# Side-chain changes in a minibinder against a Lachnospiraceae sigma-70 domain protein

The target is an RNA polymerase sigma-70 region 3 domain-containing protein from Lachnospiraceae, possibly one domain of a longer chain. Its site is a helical surface bearing nonpolar, polar and charged side chains.

Target sequence: MYMDERQKAKLTEEFMPLAMKIAAEMDDGTIPIEDLTQEAFVGLVAGLHILSQYEEKLEGISLGSTLERAIREQILIAQEEQKALAKRDDQLLVQVELLNRSINALTESLGTKPTIDEVANDMGVPQDTVIEILKLMGETLPEGDAYKENREYWADNPALRKFME

Starting minibinder, 80 residues: MSEKKLELLEYFIAYAKYMFSIMGDGDYFEKLMEMSPEEREEYLEKIMDAYGFSPAARKFFRKFVETVLRMLKEAKEESR

Here is the predicted structure of the unmutated complex.
């Protein structure tokens, strides 16, 4: 069967209720329902496009069942991507909290702000890990290594003020 | 689903249908697969700029293209 652009448009409208139903069924709160419904439509429209390219191989295959699988797969991919982002965000918040606690504890014990190397040693991580946390907080780090030994870096860092009280 | 959400989705479906008529067959997407990711992104930005896509429409269009390319790769691996 030949599926031109008009036929694909007609089938998109026909299967729109199915895509909306599947999005509602799969809604686990990971993604706002409006975004989840958009993902369902992406799966539907992309699936129809692909099916139109391989119609000869689809004879005897349920169109509705195949589109349902495409819709569900797209929703699952979107949900897993969001879970990975949320996990990454949670890990950053934990790392920032640990960084802040280390800076405060070292400042109290040393009587002055610690260097990046001193913080890394206290946290039990490589120096590069501390630097990466700072970059993920949105800092543009100076060229060279001199800032790594600068005890006043922390006092002048706007991104860290929110976490250092 | 709220009426605002339904209207937005109908807008995106209309854009997808329009893209069916413009981007057309698998030959077009096969050319996209041969581009580097940077070349593809630049090309899609030109299309979206030319049609005046809103941020929401751009998000939908990128997802649509990405999904079609993934499905095409899967289909080709099956036919090997």
């Amino acid at each position: 069967m030949y599926m031109d652009e008009r036929q694909k448009a007609k089938l998109t409208e026909e299967f729109m209720p199915l895509a909306m139903k599947i999005a509602a069924e799969m809604d686990d709160g990971t993604i706002p329902i409006e975004d989840l419904t958009q993902e369902a439509f992406v799966g539907l429209v992309a699936g129809l496009h692909i099916l139109s390219q391989y119609e000869e191989k689809l004879e005897g295959i349920s169109l509705g069942s195949t589109l349902e699988r495409a819709i569900r797969e797209q929703i699952l991919i979107a949900q897993e991507e969001q879970k990975a982002l949320a996990k990454r965000d949670d890990q950053l918040l934990v790392q920032v909290e640990l960084l802040n606690r280390s800076i405060n504890a070292l400042t109290e014990s040393l009587g002055t702000k610690p260097t990046i190397d001193e913080v890394a040693n206290d946290m039990g991580v490589p120096q590069d890990t501390v630097i990466e946390i700072l970059k993920l907080m949105g800092e543009t780090l100076p060229e060279g290594d001199a800032y790594k030994e600068n005890r006043e870096y922390w006092a002048d860092n706007p991104a860290l003020r929110k976490f250092m009280e | 689903m709220s009426e605002k959400k339904l209207e937005l989705l109908e807008y995106f479906i209309a854009y997808a249908k329009y893209m069916f008529s413009i981007m057309g067959d698998g030959d077009y997407f096969e050319k996209l697969m041969e581009m580097s990711p940077e070349e593809r992104e630049e090309y899609l930005e030109k299309i979206m700029d030319a049609y005046g896509f809103s941020p929401a429409a751009r998000k939908f269009f990128r997802k649509f293209v990405e999904t079609v390319l993934r499905m095409l790769k899967e289909a080709k691996e099956e036919s090997r």

All structures and outcomes here are computed predictions, not assay measurements. Each trial changes the running best, initially the starting design. Residues belong to the binder unless marked as the target's.

## Helices 1 and 4 across the site

Trial 1 makes I13K+A56R, in helices 1 and 4 respectively. The starting design has no reliable placement, so the old contacts are unknown. With both changes applied, predicted binding is enhanced, and this becomes the running best. K13 lies against target E13 and M16, while R56 grazes target Q38. Lysine plausibly suits its mixed acidic and nonpolar neighbors, but neither change is tested alone.

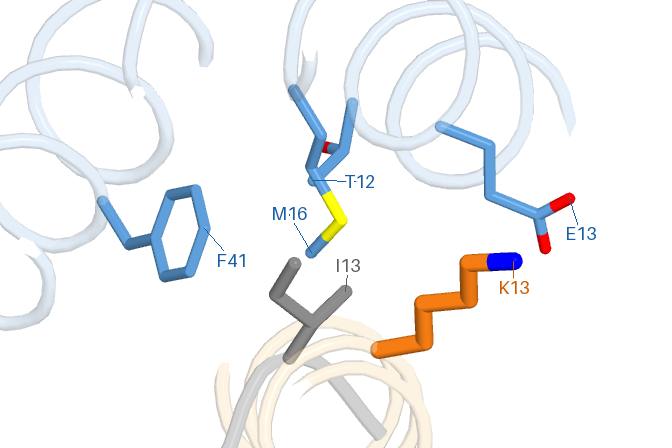
I13K near target E13 and M16, with the old side chain gray, the new one orange and target residues blue. The close-ups each come from a single predicted structure, whose polar contacts are dashed; the text goes by what most predictions agree on, which may be fewer bonds.

Trial 2 makes F12M+K59M. F12 in helix 1 rests on target Q38 and F41, and K59 in helix 4 forms a salt bridge with target D35. The predicted affinity trails that of the running best. M12 keeps both neighbors and adds target T37, but M59 finds no lasting partner. T67 and M71 also lose their packing against target Q74 and G47, respectively. Losing the ring, the charge pair or both could be responsible.

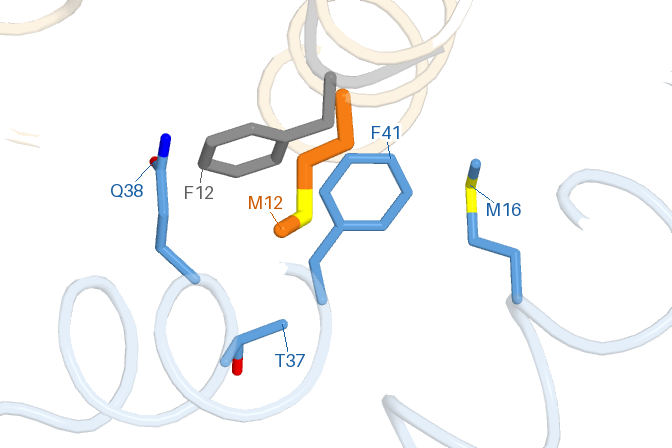
F12M beside target T37, Q38 and F41.

Trial 3 makes L72A in helix 4, where leucine contacts target I50. The modelled interface is worse than that of the running best. The binder can no longer be placed reliably, probably because alanine is too short to cover this nonpolar spot.

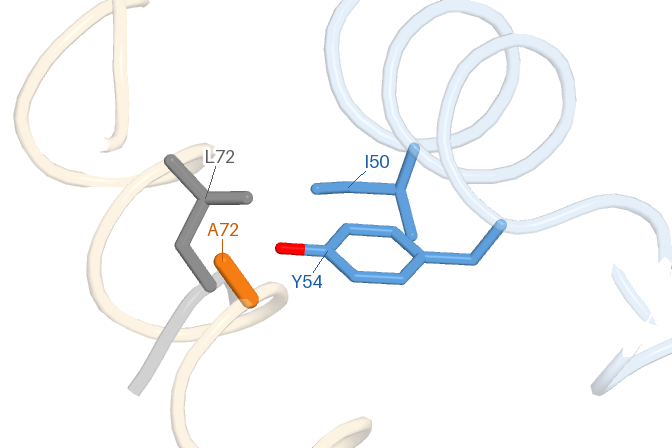
L72A with target I50 and Y54.

Trial 4 makes F20I+F60A. F20 in helix 1 touches target E5, K8, A9 and V45, and F60 in helix 4 covers target Q38, F41 and V42. With this pair applied, predicted binding is sharply reduced. No dependable binding mode remains, suggesting that at least one ring supplies important nonpolar packing.

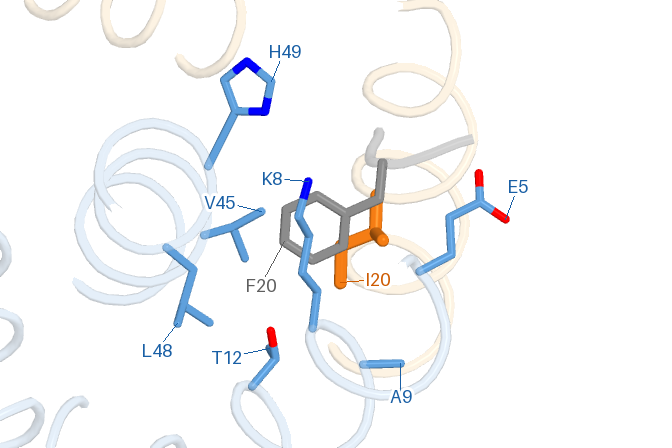
F20I among target E5, K8, A9 and V45.

Trial 5 makes L9M+D25Y. L9 in helix 1 meets target M20 and F41, while loop residue D25 has no consistent target partner. The computed affinity falls far below that of the running best. The variant's placement is uncertain, so contacts cannot explain the loss or assign it to either change.

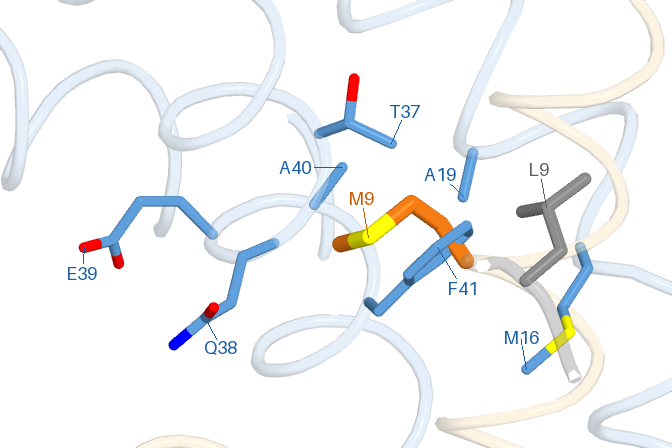
L9M, overlaid on the earlier design's pose, near target M16 and F41.

Trial 6 makes F12L alone, replacing the ring against target Q38 and F41. The predicted interface is poorer than that of the running best. L12 keeps only target F41, and new contacts from L8 to target E34 and from A16 to target F41 do not compensate. Position 12 appears to favor an aromatic ring that spans both neighbors.

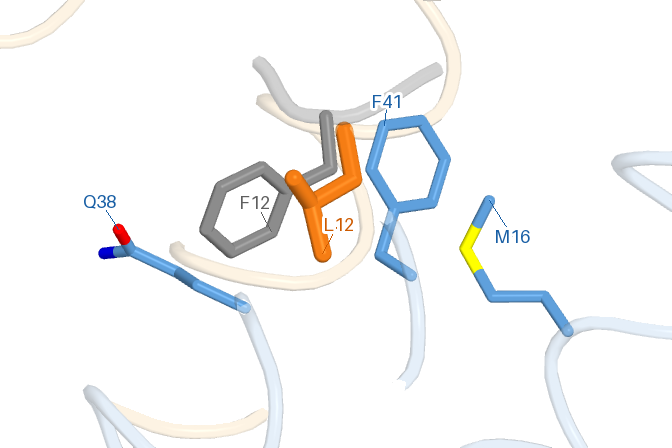
F12L beside target M16, Q38 and F41.

## The C-terminal part of helix 4

Trial 7 makes L72F+E78Q. L72 sits against target I50, and E78 makes no sustained target contact. With these changes, binding is expected to weaken. The binder's position becomes uncertain. Phenylalanine may fit poorly in the space leucine occupies, although E78Q could contribute.

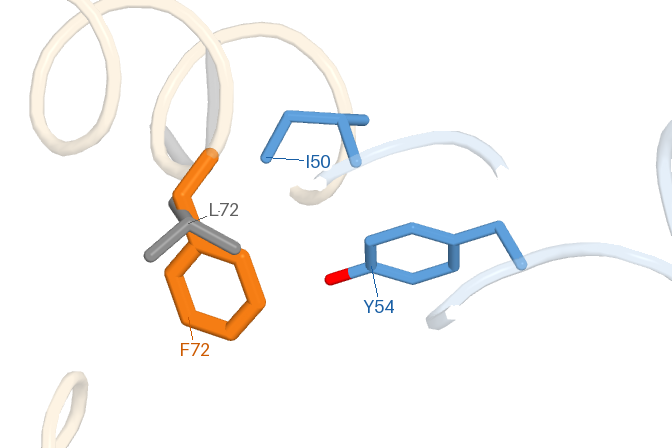
L72F with target I50 and Y54.

Trial 8 makes A75L, where alanine touches target Y54. The predicted affinity exceeds that of the running best, and the change is kept. L75 retains that partner, and M19 gains contact with target V45. The larger aliphatic side chain probably covers more of the tyrosine ring.

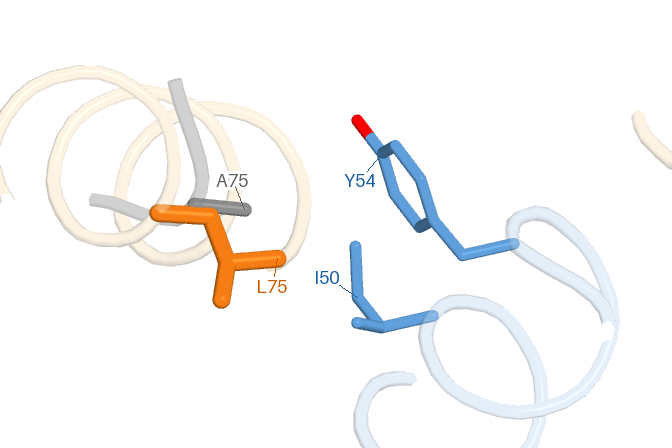
A75L with target I50 and Y54.

Trial 9 makes V68Y+M71N. V68 contacts target A46 and H49, and M71 lies over target A46, G47, I50 and A70. The modelled interface is far worse than that of the running best. No reliable pose emerges. Small target residues let helices approach closely, so tyrosine may crowd this patch, or asparagine may bury an unpaired polar group.

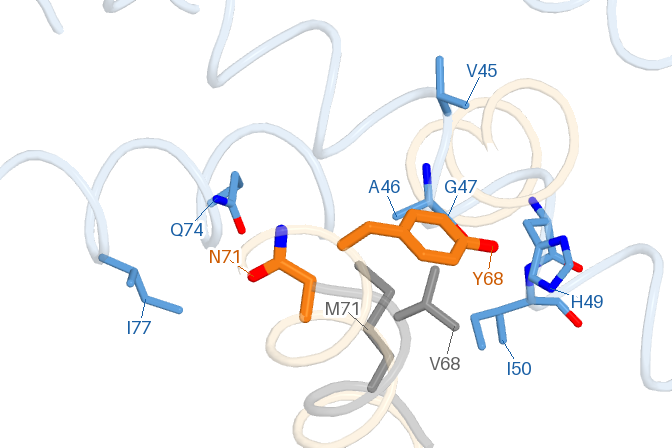
V68Y+M71N, overlaid on the earlier design's pose, near target A46, G47, H49 and I50.

## The middle of helix 1

Trial 10 makes K5Q+F12Y. K5 has no persistent target contact, while F12 rests on target Q38 and F41. With the pair applied, predicted binding improves, and both changes carry forward. Y12 preserves the packing and adds a hydrogen bond to target Q38. K59 now also touches that glutamine, while L9 leaves target M20. Since Q5 remains unengaged, the tyrosine hydroxyl is the likelier explanation, though it is not isolated.

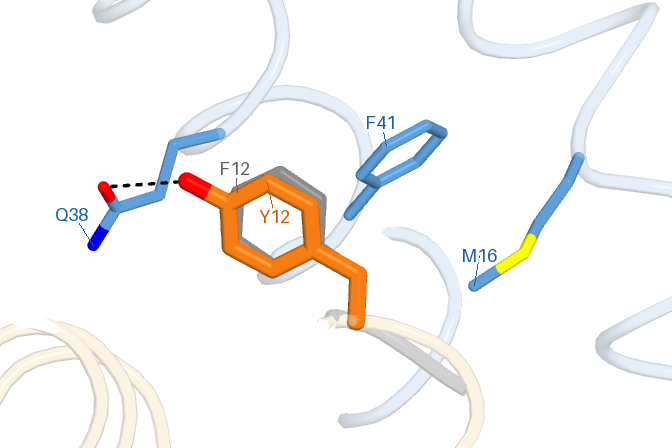
F12Y beside target M16, Q38 and F41.

Trial 11 makes A16I+F29Y. A16 sits against target T12 and V45, and F29 in helix 2 meets target H49. The expected affinity trails that of the running best by a wide margin. The binder has no clear placement. Branched isoleucine may overfill the space at position 16, but the added hydroxyl at 29 could also matter.

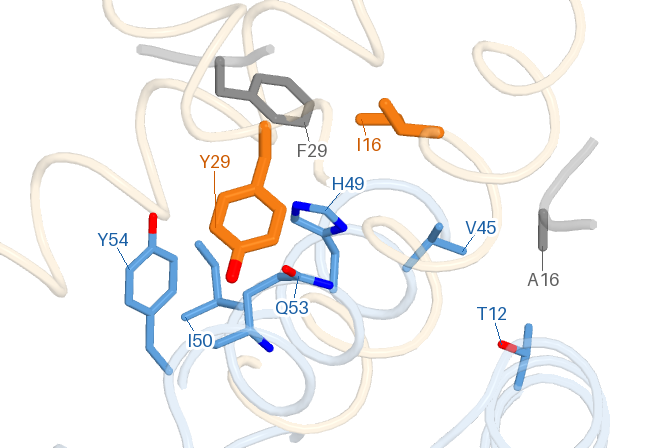
A16I+F29Y, overlaid on the earlier design's pose, near target T12, V45 and H49.

Trial 12 makes A16I+E66K. A16 again starts against target T12 and V45, while E66 in helix 4 lies near the similarly charged target E81. The computed interface is much worse than that of the running best. Placement is again unreliable. Lysine should relieve the repulsion, so crowding by the shared A16I is the simplest reading of both trials.

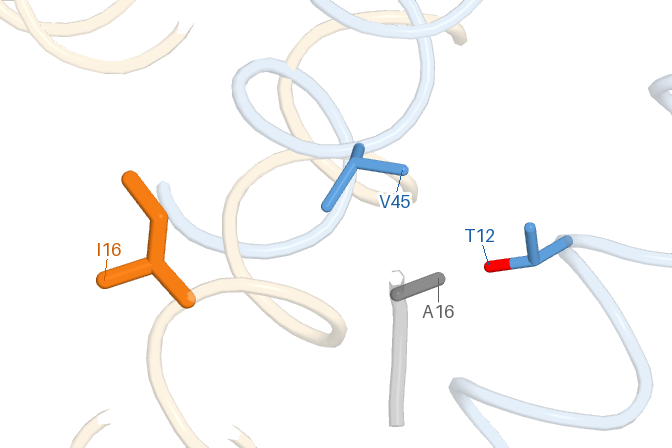
A16I, overlaid on the earlier design's pose, with target T12 and V45.

## Helix 4 and the charged rim

Trial 13 makes E66D+L72I. E66 neighbors target E81, and L72 now contacts target I50 and Y54. With both applied, predicted binding is reduced. D66 has no regular partner, and I72 keeps only target Y54. Together with the alanine and phenylalanine variants, this suggests that leucine's shape best fits target I50, although E66D may contribute.

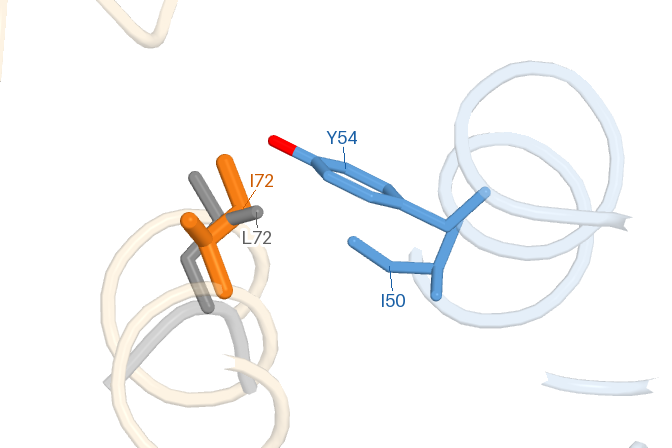
L72I with target I50 and Y54.

Trial 14 makes R56E+F60E. R56 brushes target Q38, while F60 covers target Q38, F41, V42 and V45. The predicted affinity is far below that of the running best. No trustworthy pose remains. Burying a carboxylate on this largely nonpolar patch is probably costly, and E56 may also be repelled by nearby target acids.

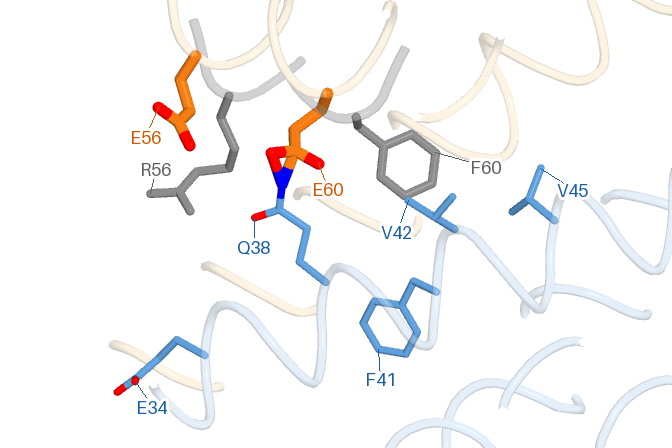
R56E+F60E near target E34, Q38, F41, V42 and V45.

Trial 15 makes L8R in helix 1, where leucine leans on target E34. The modelled interface is about equal to that of the running best, and the change is not kept. R8 only skims that glutamate, so the opposite charges apparently form no useful pair.

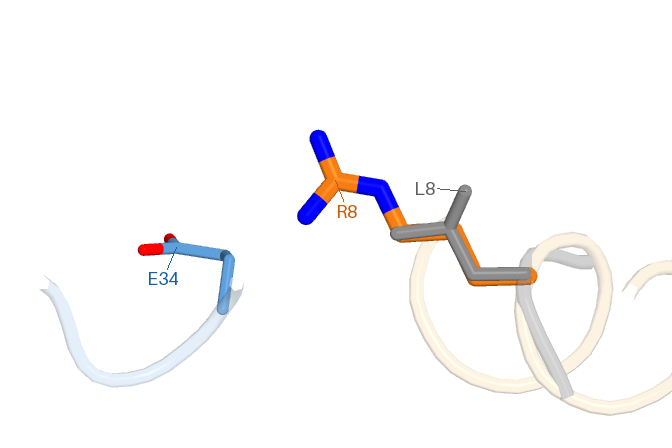
L8R beside target E34.

Trial 16 makes K17Q+E66R. K17 in helix 1 touches target A9, and E66 sits near target E81. With this pair applied, predicted binding is roughly maintained, and the running best stands. R66 forms a salt bridge with target E81, while Q17 loses its contact. The effects may cancel, or both may be small.

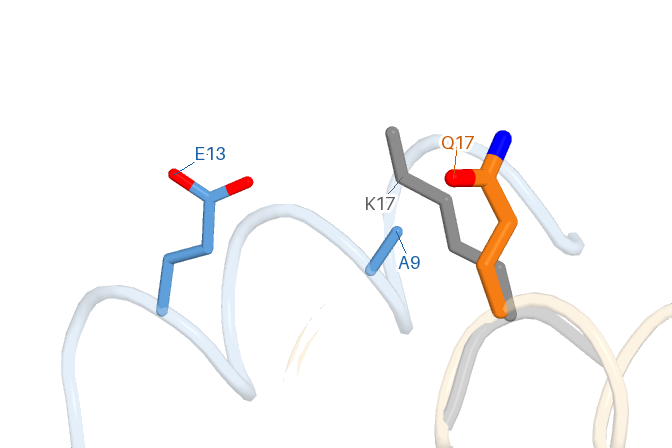
K17Q near target A9 and E13.

## The whole interface

The best design overall comes from trial 10 and carries K5Q+F12Y+I13K+A56R+A75L. Its interface is modelled with confidence, and its predicted binding is far better than that of the starting design.

Final sequence: MSEKQLELLEYYKAYAKYMFSIMGDGDYFEKLMEMSPEEREEYLEKIMDAYGFSPRARKFFRKFVETVLRMLKELKEESR

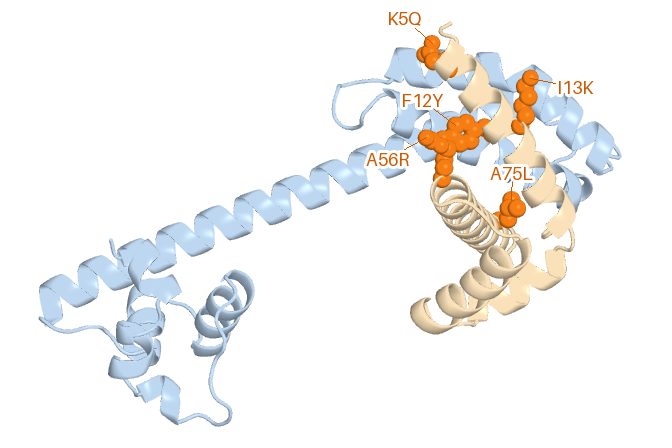
The final complex, with the target pale blue, the binder pale orange and side chains that differ from the start as orange spheres.

The predictions favor a closely fitted nonpolar face on helices 1 and 4, covering target F41, V42, V45, A46, I50 and Y54. They prefer an aromatic residue at 12, with tyrosine able to hydrogen-bond to target Q38, and leucines at 72 and 75. Evidence from paired changes also supports keeping alanine at 16, phenylalanines at 20 and 60, and nonpolar L9, V68 and M71.

Around this core, the modelled interface sets basic side chains beside target acids. K13 lies against target E13, and salt bridges join K59 to target D35, K63 to target E39 and E81, and R70 to target E73, though positions 63 and 70 are untested. Variants adding arginine at 8 or 66 bring no net predicted gain. The predictions argue against added bulk at 16 or 68, polar side chains at 60 or 71, loss of the interface rings, and reshaping L72.